The target was a histidine kinase from Flavobacteriaceae, possibly a single domain of it. The site lay on its helices and mixed aromatic and aliphatic side chains with charged ones.

Target sequence: MNTLQDYKGFNREKSIEELQYTMLNHIESLQIVKEELQFLQFLTQAQIFNPNTMDLFERLEHFKKELDKRIHKSGKLIIDANFHANQIANKIECDELACDNYFINAHNELEQYIHQFSNQTSKFKQDLFQYFKSVIKTA

Starting nanobody, numbered sequentially rather than by an antibody scheme: QLQLVESGGGLVQAGGSMRLSCAASRNIINFIMGWHRQAPGKQRELVAKILVATENYADSVKGRFTISRDNTKNTVYLQMNSLKVEDTAVYYCAAYEYGRDEEYWGQGTQVTVSS

All structures and binding outcomes here were computed, with no measured affinity behind them.

At the start, binder CDR2 residues 51 to 54 lay along target K76, L77, I79, D80 and F83, with backbone hydrogen bonds to D80. Binder K49 formed a salt bridge with target E109, and binder N56 hydrogen-bonded to target Y113. From CDR3, Y98 rested against target F83, H84, Q87, F103 and A106 and hydrogen-bonded to H84. Each binder mutant was compared with the reference, the best design up to that point.

Y98N gave a large predicted loss. The small amide replaced a CDR3 ring that had spanned the target patch around F83 and H84, and the binder could no longer be placed reliably. Asparagine was probably too short to cover that surface.

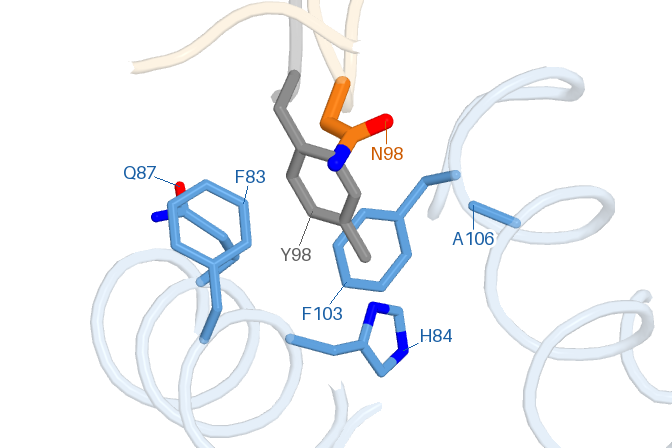
Y98N laid onto the earlier pose, with the old side chain gray, the new one orange, and target F83, H84, Q87, F103 and A106 blue. In every panel, a dashed line is a polar contact in that particular model; the text follows the consensus of the predictions, so the two can differ.

With Y98E, the modelled interface deteriorated. No dependable binding geometry emerged, though a carboxylate would plausibly be costly to bury where the tyrosine had met target F83, F103 and A106.

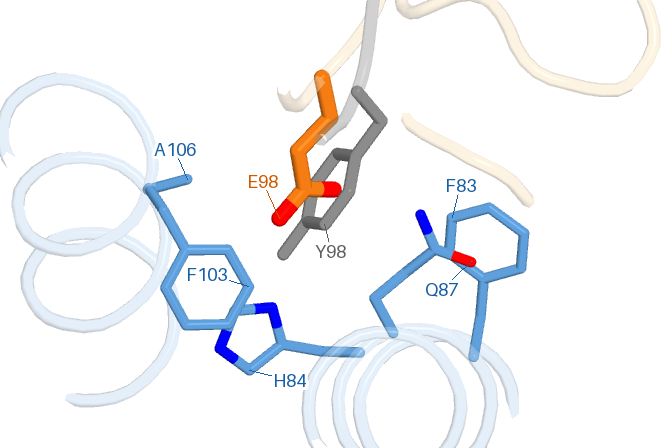
Y98E beside target F83, H84, Q87, F103 and A106.

Y96R produced a predicted gain and became the reference. Both side chains at this CDR3 position only grazed target Y102, but binder D101 acquired a hydrogen bond to that residue. The benefit may have come indirectly, through the arrangement of the loop.

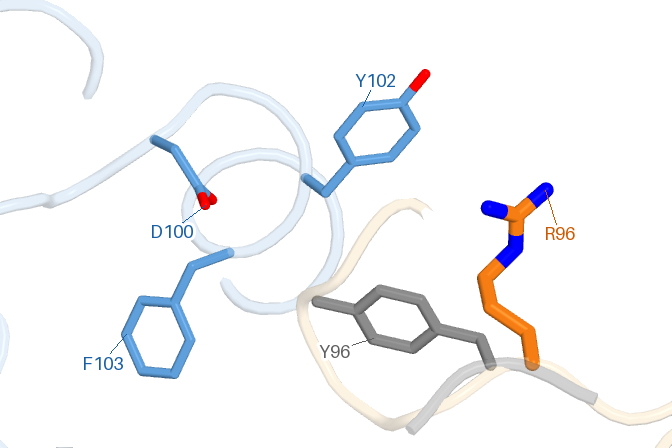
Y96R near target D100, Y102 and F103.

A53Y/Y98L/R100I/D101M was much less likely to bind, by the model. It put bulk beside target K76 and I79, removed the side chains that hydrogen-bonded to target H84 and Y102, and took a peripheral positive charge from CDR3. The binder's placement became uncertain, and no single mutation could be blamed.

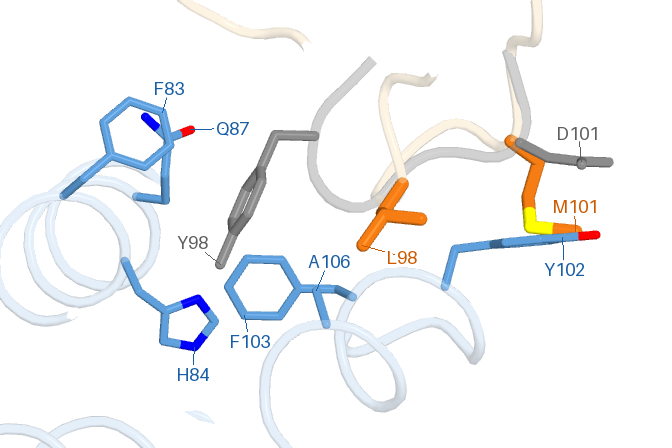
Y98L and D101M laid onto the earlier pose, with target F83, H84, Q87 and Y102.

Y98F brought a large predicted loss. Phenylalanine still touched target H84 and A106, but the hydrogen bond to H84 went with the hydroxyl, as did contact with target F83 and Q87. A ring alone appeared insufficient, perhaps because the polar bond helped seat it.

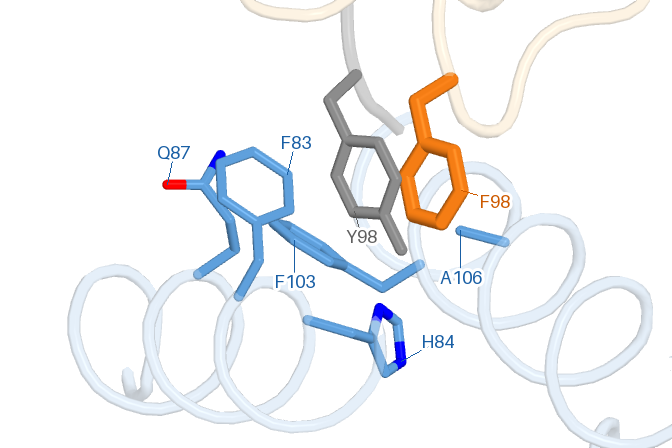
Y98F among target F83, H84, Q87, F103 and A106.

A53L made binding less likely in the model. Leucine kept alanine's contacts with target K76, I79 and D80, but neighbouring binder V52 lost its backbone hydrogen bond to D80. The extra bulk may have nudged the CDR2 backbone out of position.

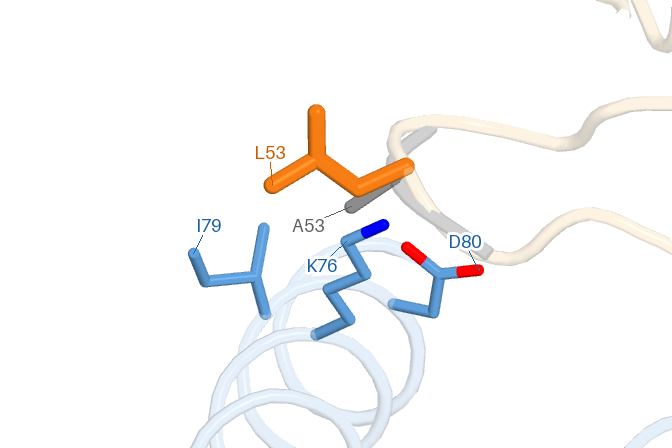
A53L beside target K76, I79 and D80.

Y98N, now on the reference carrying R96, again caused a large predicted loss. Without the tyrosine against target F83 and H84, no reliable complex emerged, so the arginine evidently could not compensate.

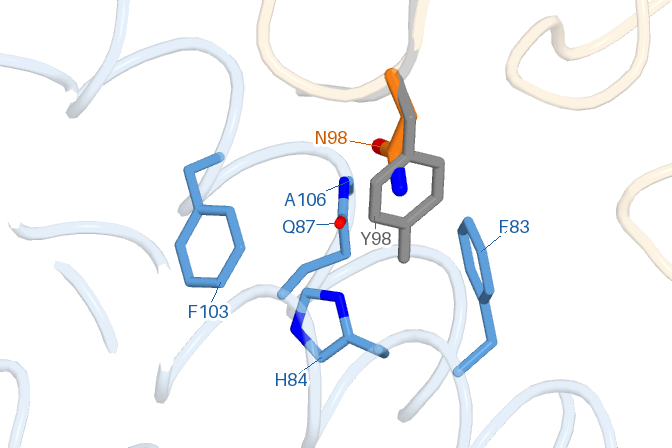
Y98N with target F83, H84, Q87, F103 and A106.

With V52I, the modelled interface improved, and the mutation was carried forward. This CDR2 residue kept its backbone bond to target D80 and its contact with F83, though it no longer touched I79. Binder N30 in CDR1 now also reached target F83, suggesting that the slightly larger branched side chain favored a snugger fit around that ring.

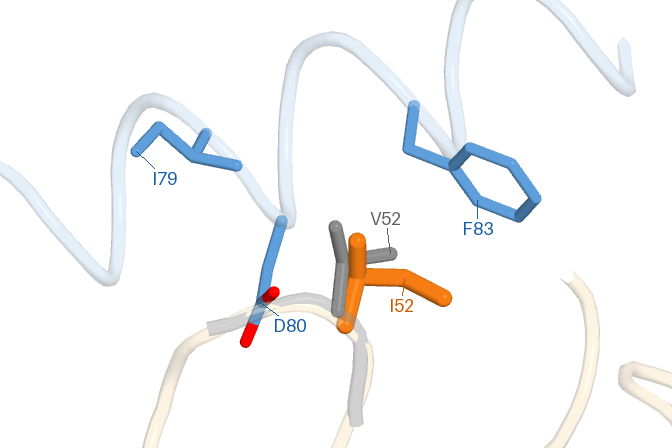
V52I beside target I79, D80 and F83.

E55Y led to a large predicted loss. The CDR2 glutamate had formed a salt bridge with target K76, whereas tyrosine lay against the lysine and hydrogen-bonded to it. Binder T54 and N56 gained contacts too, but these apparently did not make up for the missing charge pair.

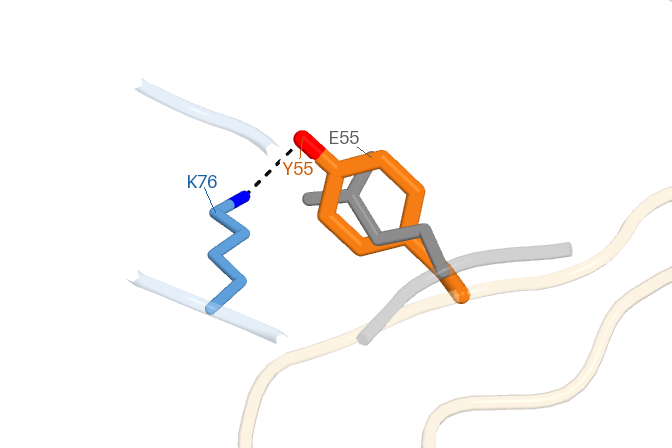
E55Y next to target K76.

Y98W left predicted binding about the same, and the reference stood. Tryptophan kept contact with target F83, H84 and A106, exchanged Q87 for L110, and preserved the hydrogen bond to H84. Like tyrosine, it combined a broad ring with a hydrogen-bond donor, which probably explained the tolerance.

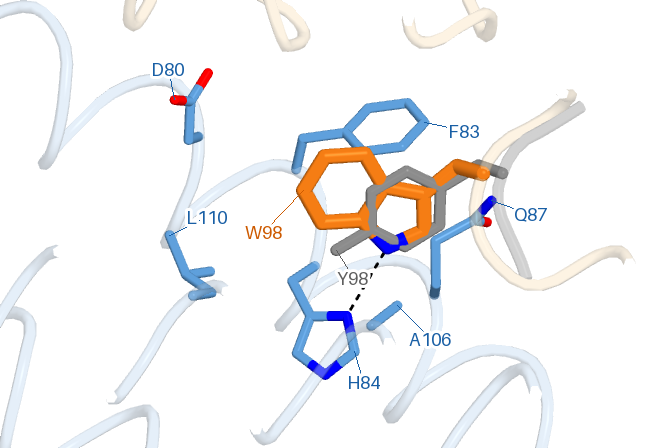
Y98W among target F83, H84, Q87, A106 and L110.

R100G made no appreciable difference in the model and was not adopted. Arginine and glycine both merely brushed target Y102, so this CDR3 side chain seemed to contribute little.

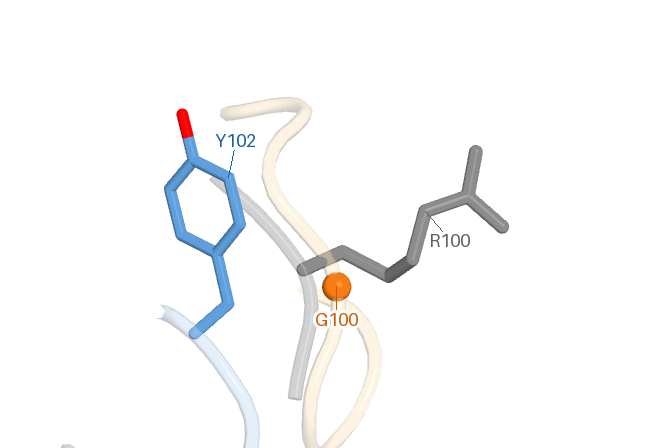
R100G near target Y102.

Under N30P/A53G/N56G/R96L, the modelled interface deteriorated sharply. The original residues had touched target F83, K76, I79 and Y113 and skimmed Y102, while the mutant had no trustworthy placement. A proline and two glycines could have changed loop shape and flexibility, but the individual effects could not be separated.

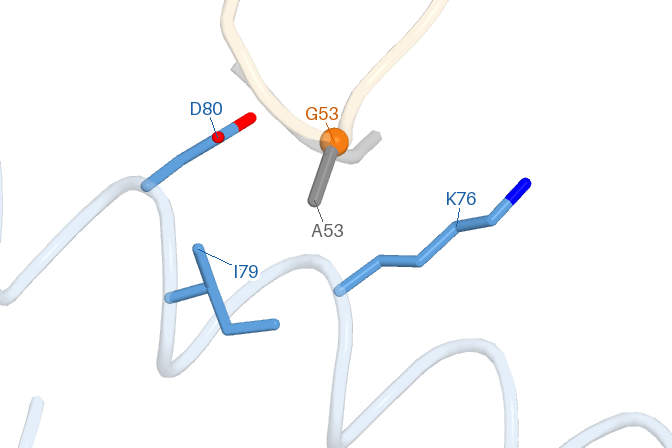
A53G beside target K76, I79 and D80.

M33L/N56D/Y98W/R100G gave a predicted gain, and all four mutations entered the reference. The binder shifted on the target. In CDR2, D56 added a hydrogen bond to target Y113, which asparagine had only rested against in the previous reference. Binder K49 also bonded to Y113, and binder R96 formed a salt bridge with target E109. W98 held the bond to target H84, G100 stayed peripheral, and CDR1 position 33 made no steady target contact before or after. Since Y98W and R100G had each been neutral alone, the gain presumably came from N56D, M33L or the combination.

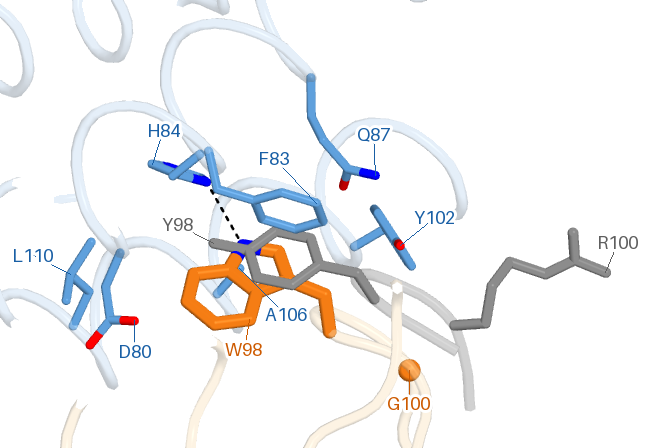
Y98W and R100G with target F83, H84, Y102, A106 and L110.

L51H was less likely to bind, by the model. The CDR2 leucine had lain against target D80 and Y113. Histidine instead hydrogen-bonded to D80 and touched target F83, with the binder in a different pose. Nonpolar packing seemed to suit this position better than another polar partner for the aspartate.

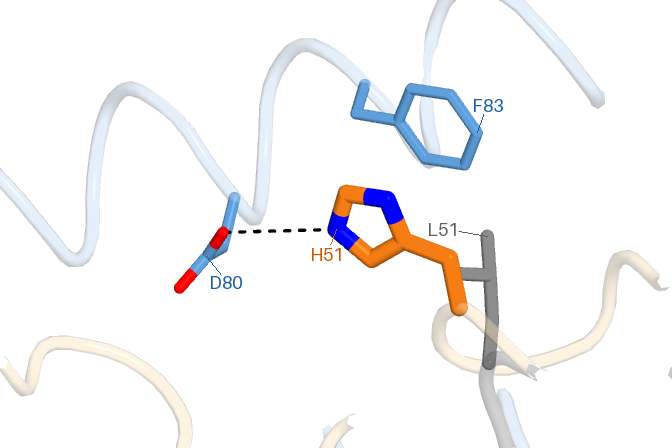
L51H with target D80 and F83, the old binder laid onto the new pose.

G99E resulted in a large predicted loss. The CDR3 glycine had only skirted target Y102, N105 and A106. In a shifted pose, glutamate formed salt bridges with target R70 and K73 and touched Q116, F117 and Q120, while binder W98 lost target A106. Glycine's small size or backbone freedom may have been needed to keep the loop seated.

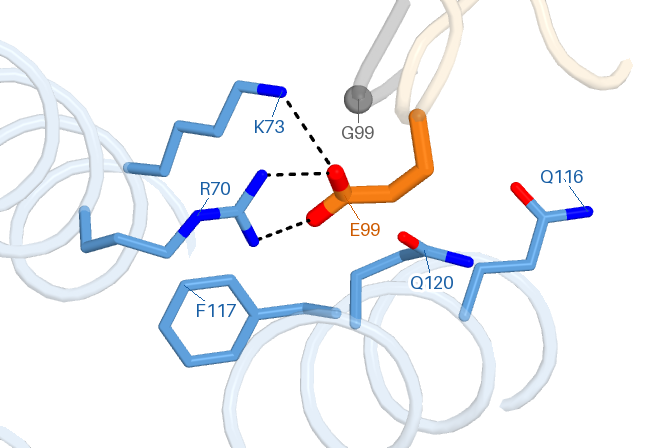
G99E with target R70, K73, Q116, F117 and Q120, the old binder laid onto the new pose.

With W98L, the modelled interface deteriorated. Leucine touched target A106 and E109 but gave up F83 and H84. The salt bridge from binder K49 to target E109 disappeared, as did the contacts of binder D56 with target Y113. New contacts from binder I29, N30 and I52 apparently could not offset these losses.

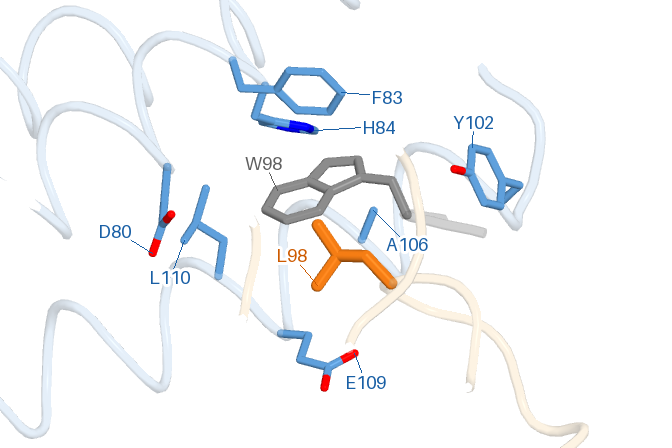
W98L among target F83, H84, A106 and E109.

T54K made binding far less likely in the model. The CDR2 threonine had nestled against target K73 and L77, hydrogen-bonded to the L77 backbone, and held target D80 through both its hydroxyl and its backbone. The mutant could not be positioned with confidence. A long, flexible lysine probably could not reproduce those short-range bonds, even with an acidic residue nearby.

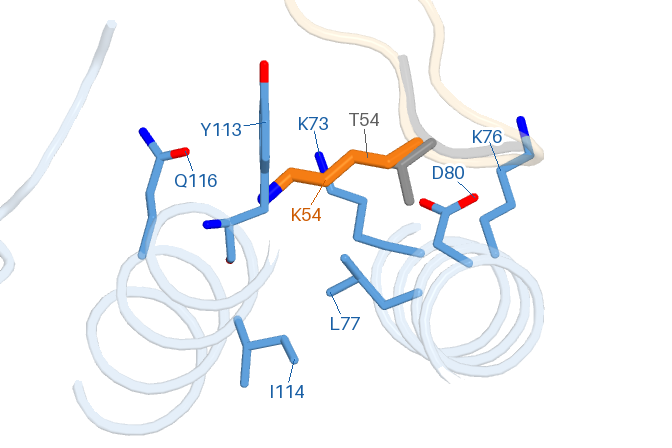
T54K laid onto the earlier pose, with target K73, K76, L77, D80 and Y113.

The best design overall was M33L/V52I/N56D/Y96R/Y98W/R100G, a large predicted gain over the start, with a confidently modelled interface.

Final sequence: QLQLVESGGGLVQAGGSMRLSCAASRNIINFILGWHRQAPGKQRELVAKILIATEDYADSVKGRFTISRDNTKNTVYLQMNSLKVEDTAVYYCAAREWGGDEEYWGQGTQVTVSS

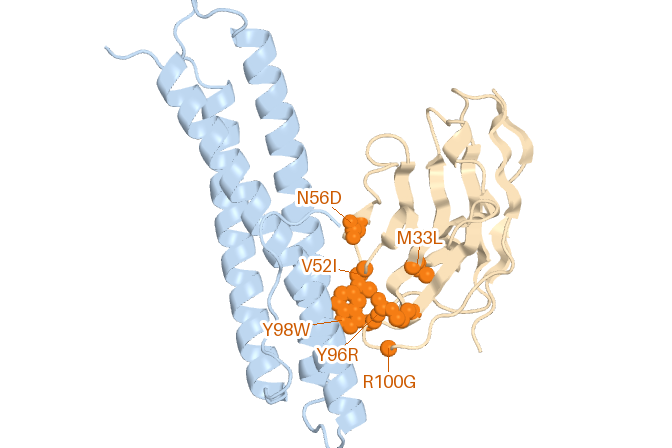
The whole final complex, with the target pale blue, the binder pale orange, and side chains that differ from the start as orange spheres.

The predictions favored a binder whose CDR2 backbone, at positions 52 to 54, hydrogen-bonded to target D80. The preferred side chains there were nonpolar leucine at 51, branched isoleucine at 52 against target F83, small alanine at 53 and hydroxyl-bearing threonine at 54. The other anchor was binder position 98, where an aromatic residue able to hydrogen-bond, tyrosine or tryptophan, covered target F83 and A106 and bonded to H84. Around these anchors, the best model paired binder E55 with target K76, binder K49 and R96 with target E109, and binder D56 with target Y113.

The predictions argued against enlarging binder position 53, placing histidine at 51 or lysine at 54, trading the acid at 55 for tyrosine, removing either the ring or its hydrogen-bonding group at 98, and putting glutamate in place of G99. New contacts elsewhere did not rescue predicted binding when the established ones were disturbed.